The starting design is a 73-residue minibinder that lays an N-terminal loop and two helices against its target, a thioredoxin from Alteribacillus.

Target sequence: MENETSILLFSKEENLYEEKPYYQALLHLNKQCGNEEMNIKIVSANNNDLVKYLGIKTFPSLYVMEGKNMQSVYEGEADSFNIETFLKKNIRCEKGKEMND

Starting design: MPVYEFYMHAPFLFFFLEDVKKAKSKEEAKAVVENYKRGFEENEDYFKRTLSKKEFEDLKAVIDNSLKILNNQ

Backbone model:
């Protein structure tokens, strides 16, 4: 339970096309590192409770959480390479030998 | 608004349909479908654990049927 990794993409439905590189990066992450203890979820900007709790002001925003603890946030450009680089640095990969990168 | 959290299948399907729609040739449409088929297969575990059996089979069928239609034209 406390070992569970949650990756939350806070998304604006009206901007879905511009968010595509985030989804591409997340699918690639799952291919390389996904398992039952890794939860990849999309959170609508209309989810006021969680958005307010975390104080999220920028959309899209990509949050990496370990259990209940926020570990890292990406709010940069919608560029799949930059997003994959962020994920690679902040996610421990249990499927393969990617932990060194 | 009963669902504020989603899994990646809905955006994946949306992007699939839009990319196929935007294809400018039969050959481009086939390449798009094959690319999404590959992405689906590479992430089959994710889709299986986040979707009901029916939702999973429906997503797979949309992709497979698109390829069948394009191959028969």

The binder's loop runs beside the target strand carrying Lys41 and Ile42. Its first helix covers a largely hydrophobic patch including the target's Leu16, Tyr23 and Leu27, while its second brings polar side chains to the target's Asn30 and Lys31.

Every structure and binding outcome here is a prediction, and nothing was measured. Changes always refer to binder residues, and each variant is built on and compared with the baseline, the best design so far.

What happens with Asp45→Ser + Glu55→Gln? The variant is predicted to bind much more weakly. Asp45, in the second helix, hydrogen-bonds to the target's Asn30 and forms a salt bridge with its Lys95; the short, neutral serine does neither. The binder's nearby Asn43 also loses contacts. Position 55 has no lasting contact either way, so the aspartate is the likelier cause.

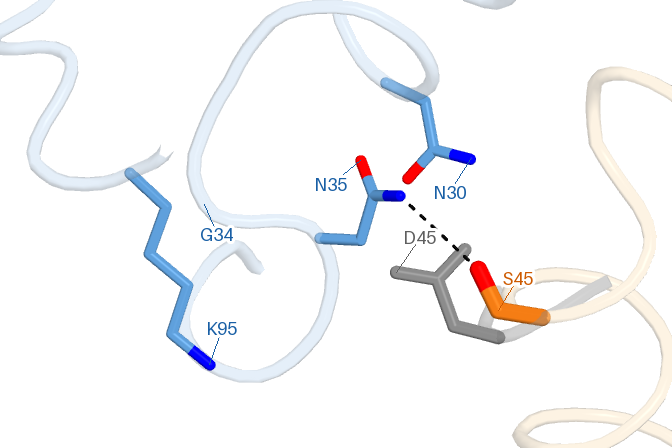
Asp45→Ser near the target's Asn30 and Lys95, with the old side chain gray, the new one orange and target residues blue. Each close-up shows one of several predicted models, with close polar atoms joined by dashes; the text counts only contacts that most of the models share.

How does Glu5→Lys + Tyr7→Val fare? Predicted binding is sharply reduced. Both loop residues engage the target's Lys41, Glu5 through a salt bridge and Tyr7 by packing, and neither replacement keeps hold. Farther away, the binder's Asp45 loses its hydrogen bond to the target's Asn30. The pairing leaves each change's share unclear.

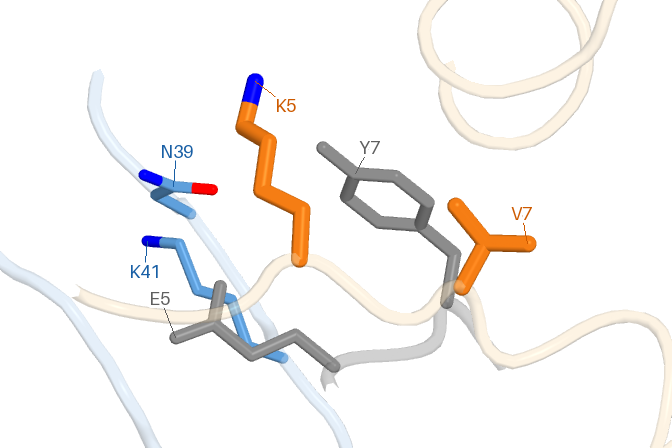
Glu5→Lys + Tyr7→Val beside the target's Lys41, with the old binder superimposed on the new pose.

And Tyr7→Leu + Glu18→Arg? This variant scores far below the baseline. Tyr7 rested against the target's Lys41, while Glu18, in the first helix, only grazed its Tyr17. The new complex cannot be placed reliably, so contacts offer no explanation.

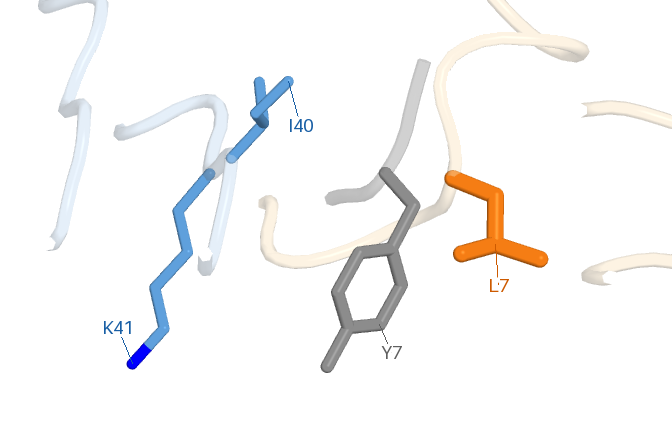
Tyr7→Leu beside the target's Ile40 and Lys41.

What does Tyr4→Lys + Lys22→Arg do? Predicted binding improves, and this becomes the baseline. Tyr4 merely brushed the target, whereas Lys4 forms a salt bridge with the target's Asp49 and a backbone hydrogen bond to its Asn48. In the first helix, Arg22 packs against the target's Tyr17, which the lysine hardly reached. Either change could help, since both turn glancing contacts into steady ones.

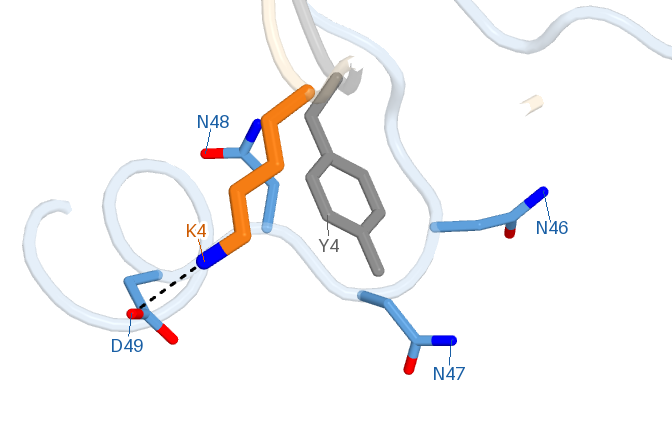
Tyr4→Lys near the target's Asn48 and Asp49.

What comes of Phe6→Ile + Asp45→Ser? The design is predicted to bind far more weakly. Phe6 packs against the target's Ile42 and pairs with it backbone to backbone; isoleucine, though also hydrophobic, only skims the strand. Ser45 again gives up the target's Asn30, and the binder's Asn43 loses its hydrogen bonds. The loop and second helix thus loosen together.

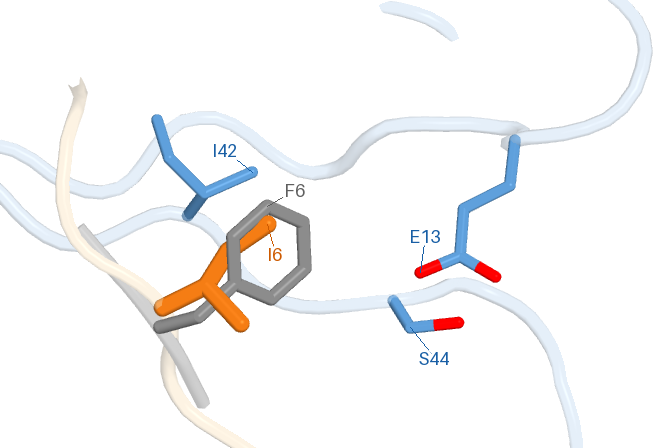
Phe6→Ile beside the target's Glu13, Ile42 and Ser44.

How about Met8→Phe + Asp45→Asn? Predicted binding is greatly reduced. Met8, at the start of the first helix, nestles among the target's Leu26, Leu27, Ile40 and Ile42. Phenylalanine gains Tyr23 but leaves Ile40, and the binder's Phe6 and Tyr46 lose their hydrogen bonds to the strand. A rigid ring may fit here less well than flexible methionine. Meanwhile Asn45, despite resembling aspartate, fails to hold the target's Asn30.

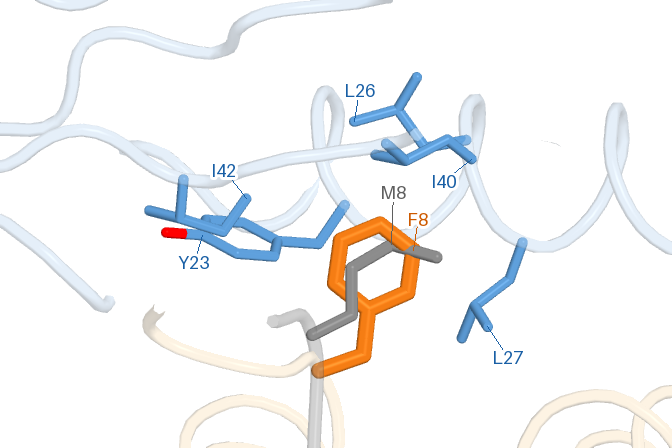
Met8→Phe among the target's Tyr23, Leu26, Leu27, Ile40 and Ile42.

Where does Met1→Lys + Glu18→Arg land? It scores far below the baseline. Met1 had no stable contact, Glu18 by now lay against the target's Tyr17, and the variant yields no trustworthy pose. Both variants carrying Arg18 end this way, which casts suspicion on it without revealing a mechanism.

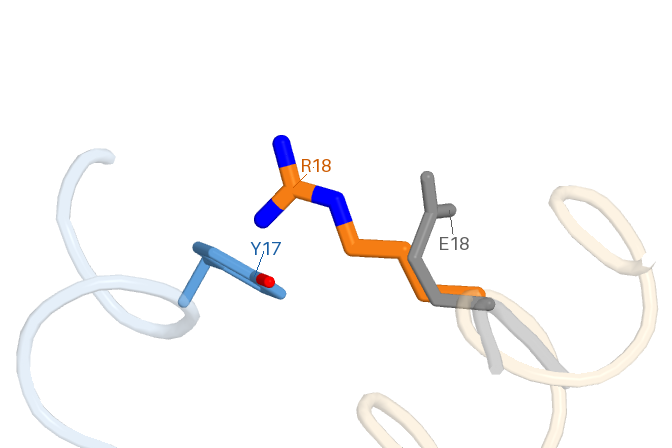
Glu18→Arg next to the target's Tyr17.

What follows from Tyr7→Glu + Glu42→Tyr? Predicted binding is about unchanged, and the baseline stays. Glu7 lets go of the target's Lys41. In the second helix, Tyr42 still packs against the target's Lys31, trading a salt bridge for a backbone hydrogen bond. The binder shifts: Lys4 replaces Phe6 in pairing with the target's Ile42, and Val3 settles against the strand. These gains may offset the losses.

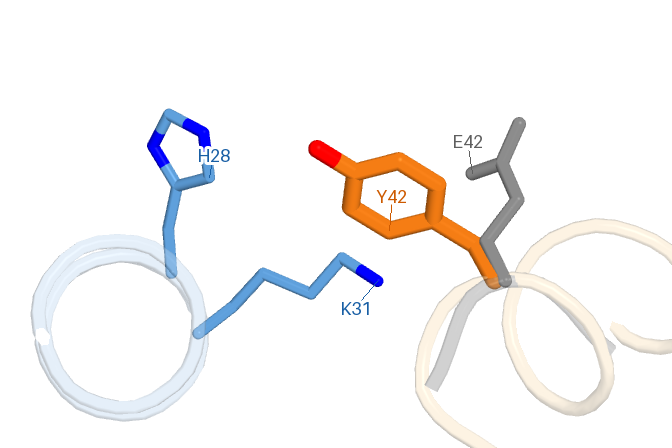
Glu42→Tyr near the target's His28 and Lys31, with the old binder superimposed on the new pose.

What is the effect of Met8→Gln + Pro11→Tyr? Much weaker binding is predicted. Polar Gln8 hydrogen-bonds to the target's Asn30 and still touches Leu27, but abandons Leu26, Ile40 and Ile42. Tyr11, in the first helix, covers the target's Leu16 as well as the Tyr23 that proline touched. The pose moves and Phe6 loses its backbone pairing. The new contacts probably cannot repay the lost hydrophobic packing.

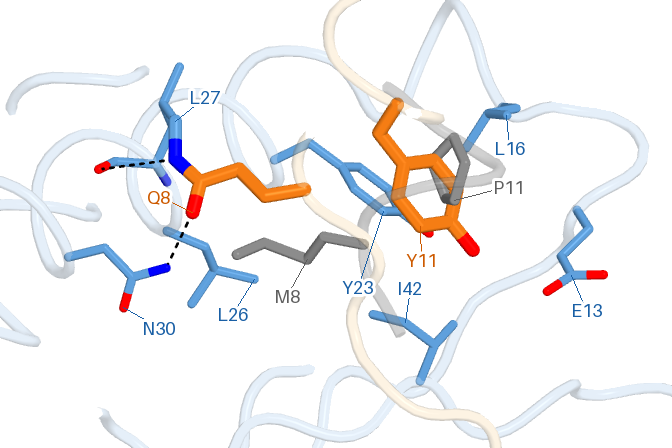
Met8→Gln + Pro11→Tyr with target residues including Leu16, Tyr23, Leu27 and Asn30.

How does Lys4→Glu + Phe12→Met compare? It falls far below the baseline in predicted binding. Glu4 loses the links to the target's Asn48 and Asp49, and its negative charge plausibly sits poorly near that aspartate. Met12 packs against the target's Leu27 as phenylalanine did, though losing the ring could also matter.

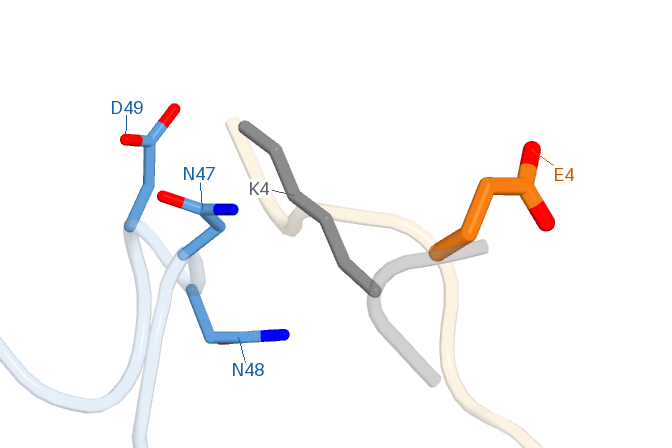
Lys4→Glu near the target's Asn47, Asn48 and Asp49.

And Lys4→Gly + Gly39→Thr? This variant is predicted to bind more tightly and takes over as the baseline. Gly4 surrenders the salt bridge with the target's Asp49 but pairs its backbone with the target's Ser44, perhaps helped by glycine's flexibility. Thr39 gives the second helix a side chain that reaches the target's Leu27, where glycine offered nothing. Credit cannot be divided, but position 4 evidently needs no positive charge.

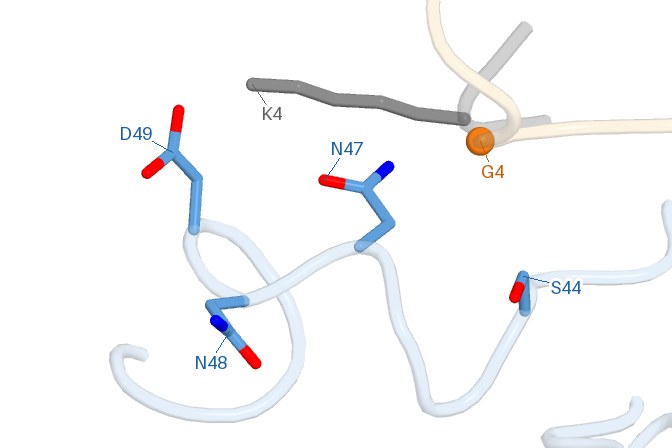
Lys4→Gly near the target's Ser44, Asn48 and Asp49.

What about Tyr7→Pro + Arg22→Lys? Predicted binding is reduced. Proline loses the packing against the target's Lys41 and restricts the loop's backbone, while neighboring Met8 slips off the target's Ile40. Lys22 hydrogen-bonds to the target's Tyr17 instead of packing against it. Either change could be responsible.

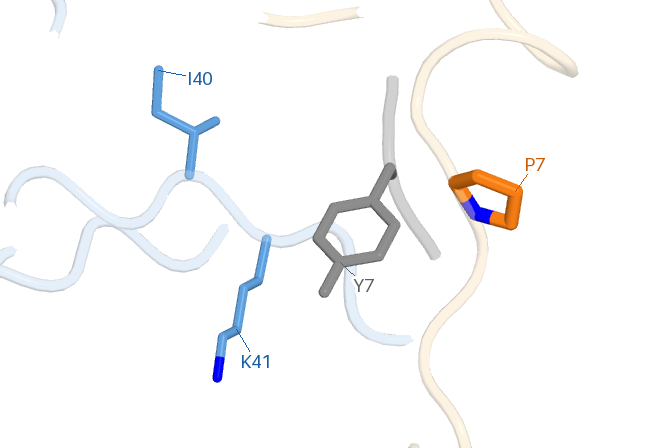
Tyr7→Pro beside the target's Ile40 and Lys41.

How does Glu5→Lys + Glu18→Lys turn out? It scores about level with the baseline, which is retained. Lys5 replaces the salt bridge to the target's Lys41 with a nearby like charge, yet still packs against that residue. Lys18 rests on the target's Tyr17 as glutamate did. The salt bridge therefore looks dispensable here, and positive charge alone cannot explain the Arg18 results.

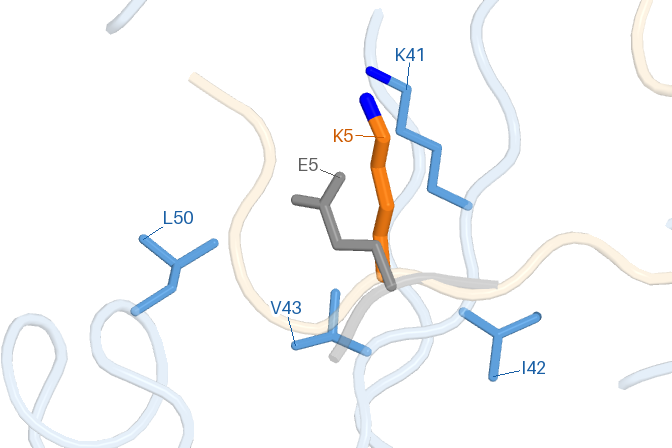
Glu5→Lys near the target's Lys41, Val43 and Leu50.

What results from Phe15→Leu + Arg49→Thr? The design is predicted to bind much more weakly. Phe15, in the first helix, spans the target's Leu16, Tyr17, Lys20 and Tyr23; the smaller leucine misses Leu16. In the second helix, threonine appears too short to replace Arg49's hydrogen bonds to the target's Asn30 and the backbone of its Asn35. Asp45 also releases Asn30, so both helices lose contacts.

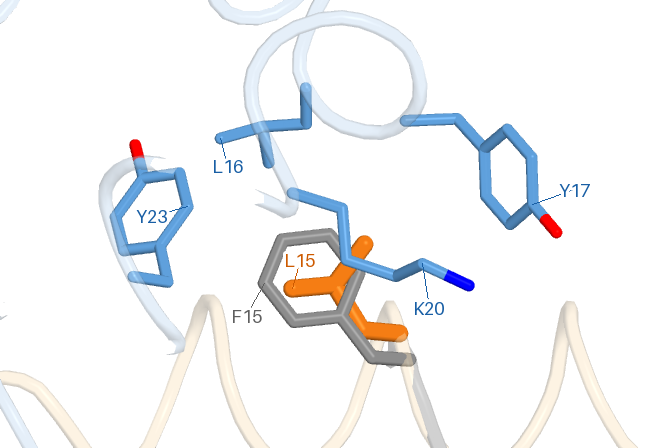
Phe15→Leu among the target's Leu16, Tyr17, Lys20 and Tyr23.

What does Tyr7→Lys + Phe15→Tyr bring? Predicted binding drops steeply. Lys7 makes no lasting contact with the target's similarly charged Lys41. Tyr15 adds a hydrogen bond to the backbone of the target's Leu16 but stops packing against Tyr17, to which the binder's Asp19 also loses a hydrogen bond. The extra hydroxyl may displace a well-seated ring, although Lys7 could share the blame.

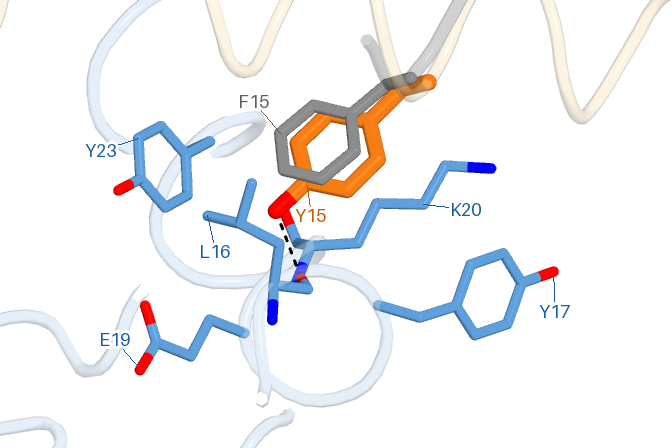
Phe15→Tyr among the target's Leu16, Tyr17, Lys20 and Tyr23.

How does Val3→Pro + Phe14→His do? It scores above the baseline and replaces it. Val3 only grazed the target's Ser44 and Asn47, whereas Pro3 makes a backbone hydrogen bond to its Asn48, and nearby Glu5 gains packing against its Val43. Proline may steady the loop in a useful shape. His14, in the first helix, keeps phenylalanine's contact with the target's Leu16 but not Tyr17; the contacts show no clear benefit there.

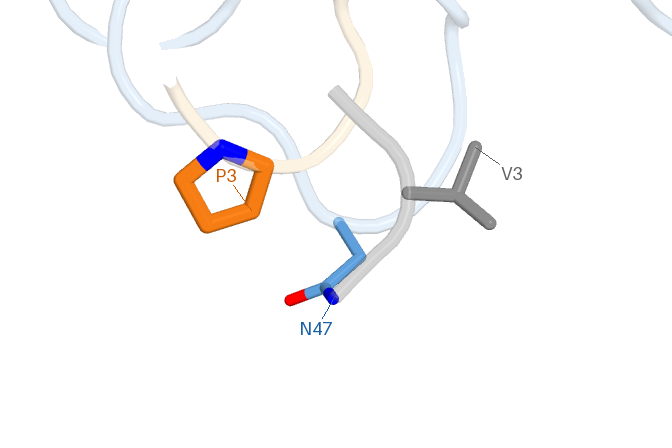
Val3→Pro near the target's Asn47, with the old binder superimposed on the new pose.

What happens with Glu5→Phe + Glu42→Arg? Predicted binding is strongly reduced. Both replacements pack against the target, Phe5 on Lys41 and Val43, Arg42 on Lys31, but both salt bridges vanish. Each was lost before at little apparent cost, so the trouble may lie in losing them together, in arginine facing a lysine, or in disturbing the loop, where Pro3 and Tyr7 lose their contacts.

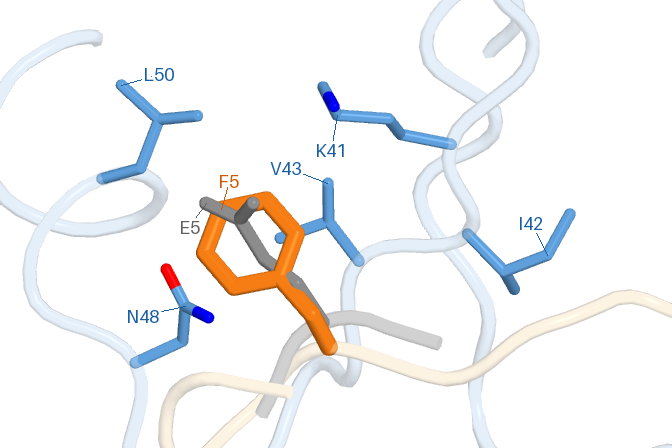
Glu5→Phe near the target's Lys41, Val43 and Asn48.

And Phe6→Lys + Pro11→Ile? The variant is predicted to bind far more weakly. Lys6 preserves the packing and backbone pairing with the target's Ile42 and also reaches its Glu13. Ile11 keeps the target's Tyr23 but exchanges Leu16 for Ile42. Along the loop, Pro3, Glu5 and Tyr7 all lose contacts, suggesting that the original side chains help seat this whole segment.

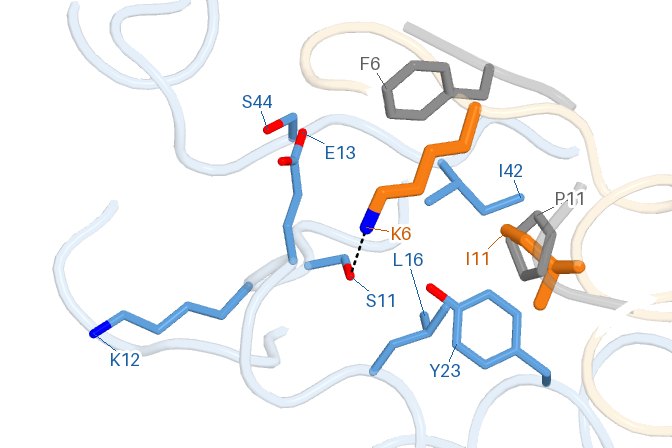
Phe6→Lys + Pro11→Ile with target residues including Glu13, Leu16, Tyr23 and Ile42.

The best design overall carries Val3→Pro + Tyr4→Gly + Phe14→His + Lys22→Arg + Gly39→Thr. It is predicted to bind much more tightly than the start, and its interface is modelled with confidence.

Final design: MPPGEFYMHAPFLHFFLEDVKRAKSKEEAKAVVENYKRTFEENEDYFKRTLSKKEFEDLKAVIDNSLKILNNQ

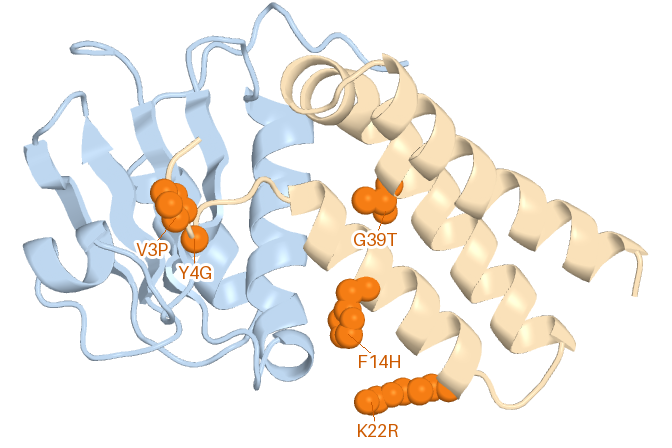
The whole final complex, with the target pale blue, the binder pale orange and side chains that differ from the start as orange spheres.

So what does this target want? Because changes came in pairs, individual preferences remain inferences. Along the target's strand and adjoining loop, the predictions favor backbone hydrogen bonds: from the binder's Pro3 to Asn48, Gly4 to Ser44 and Phe6 to Ile42, with Tyr7 preferably resting on Lys41.

Over the target's hydrophobic patch, they favor flexible, nonpolar Met8, compact Pro11 and aromatic Phe12 and Phe15, with Thr39 reaching the target's Leu27 and Arg22 its Tyr17. Around the target's Asn30, they favor a polar network of the binder's Asn43, Asp45 and long-reaching Arg49, with Tyr46 bonded to the backbone of the target's Ile40.

Binder positions 5, 14 and 42 tolerate some substitutions. The predictions argue against glutamate at 4, arginine at 18, phenylalanine or glutamine at 8, serine or asparagine at 45, and the tested replacements for Phe6, Pro11 and Phe15. Above all, they favor adding contacts at the edges while leaving the central packing and hydrogen bonds intact.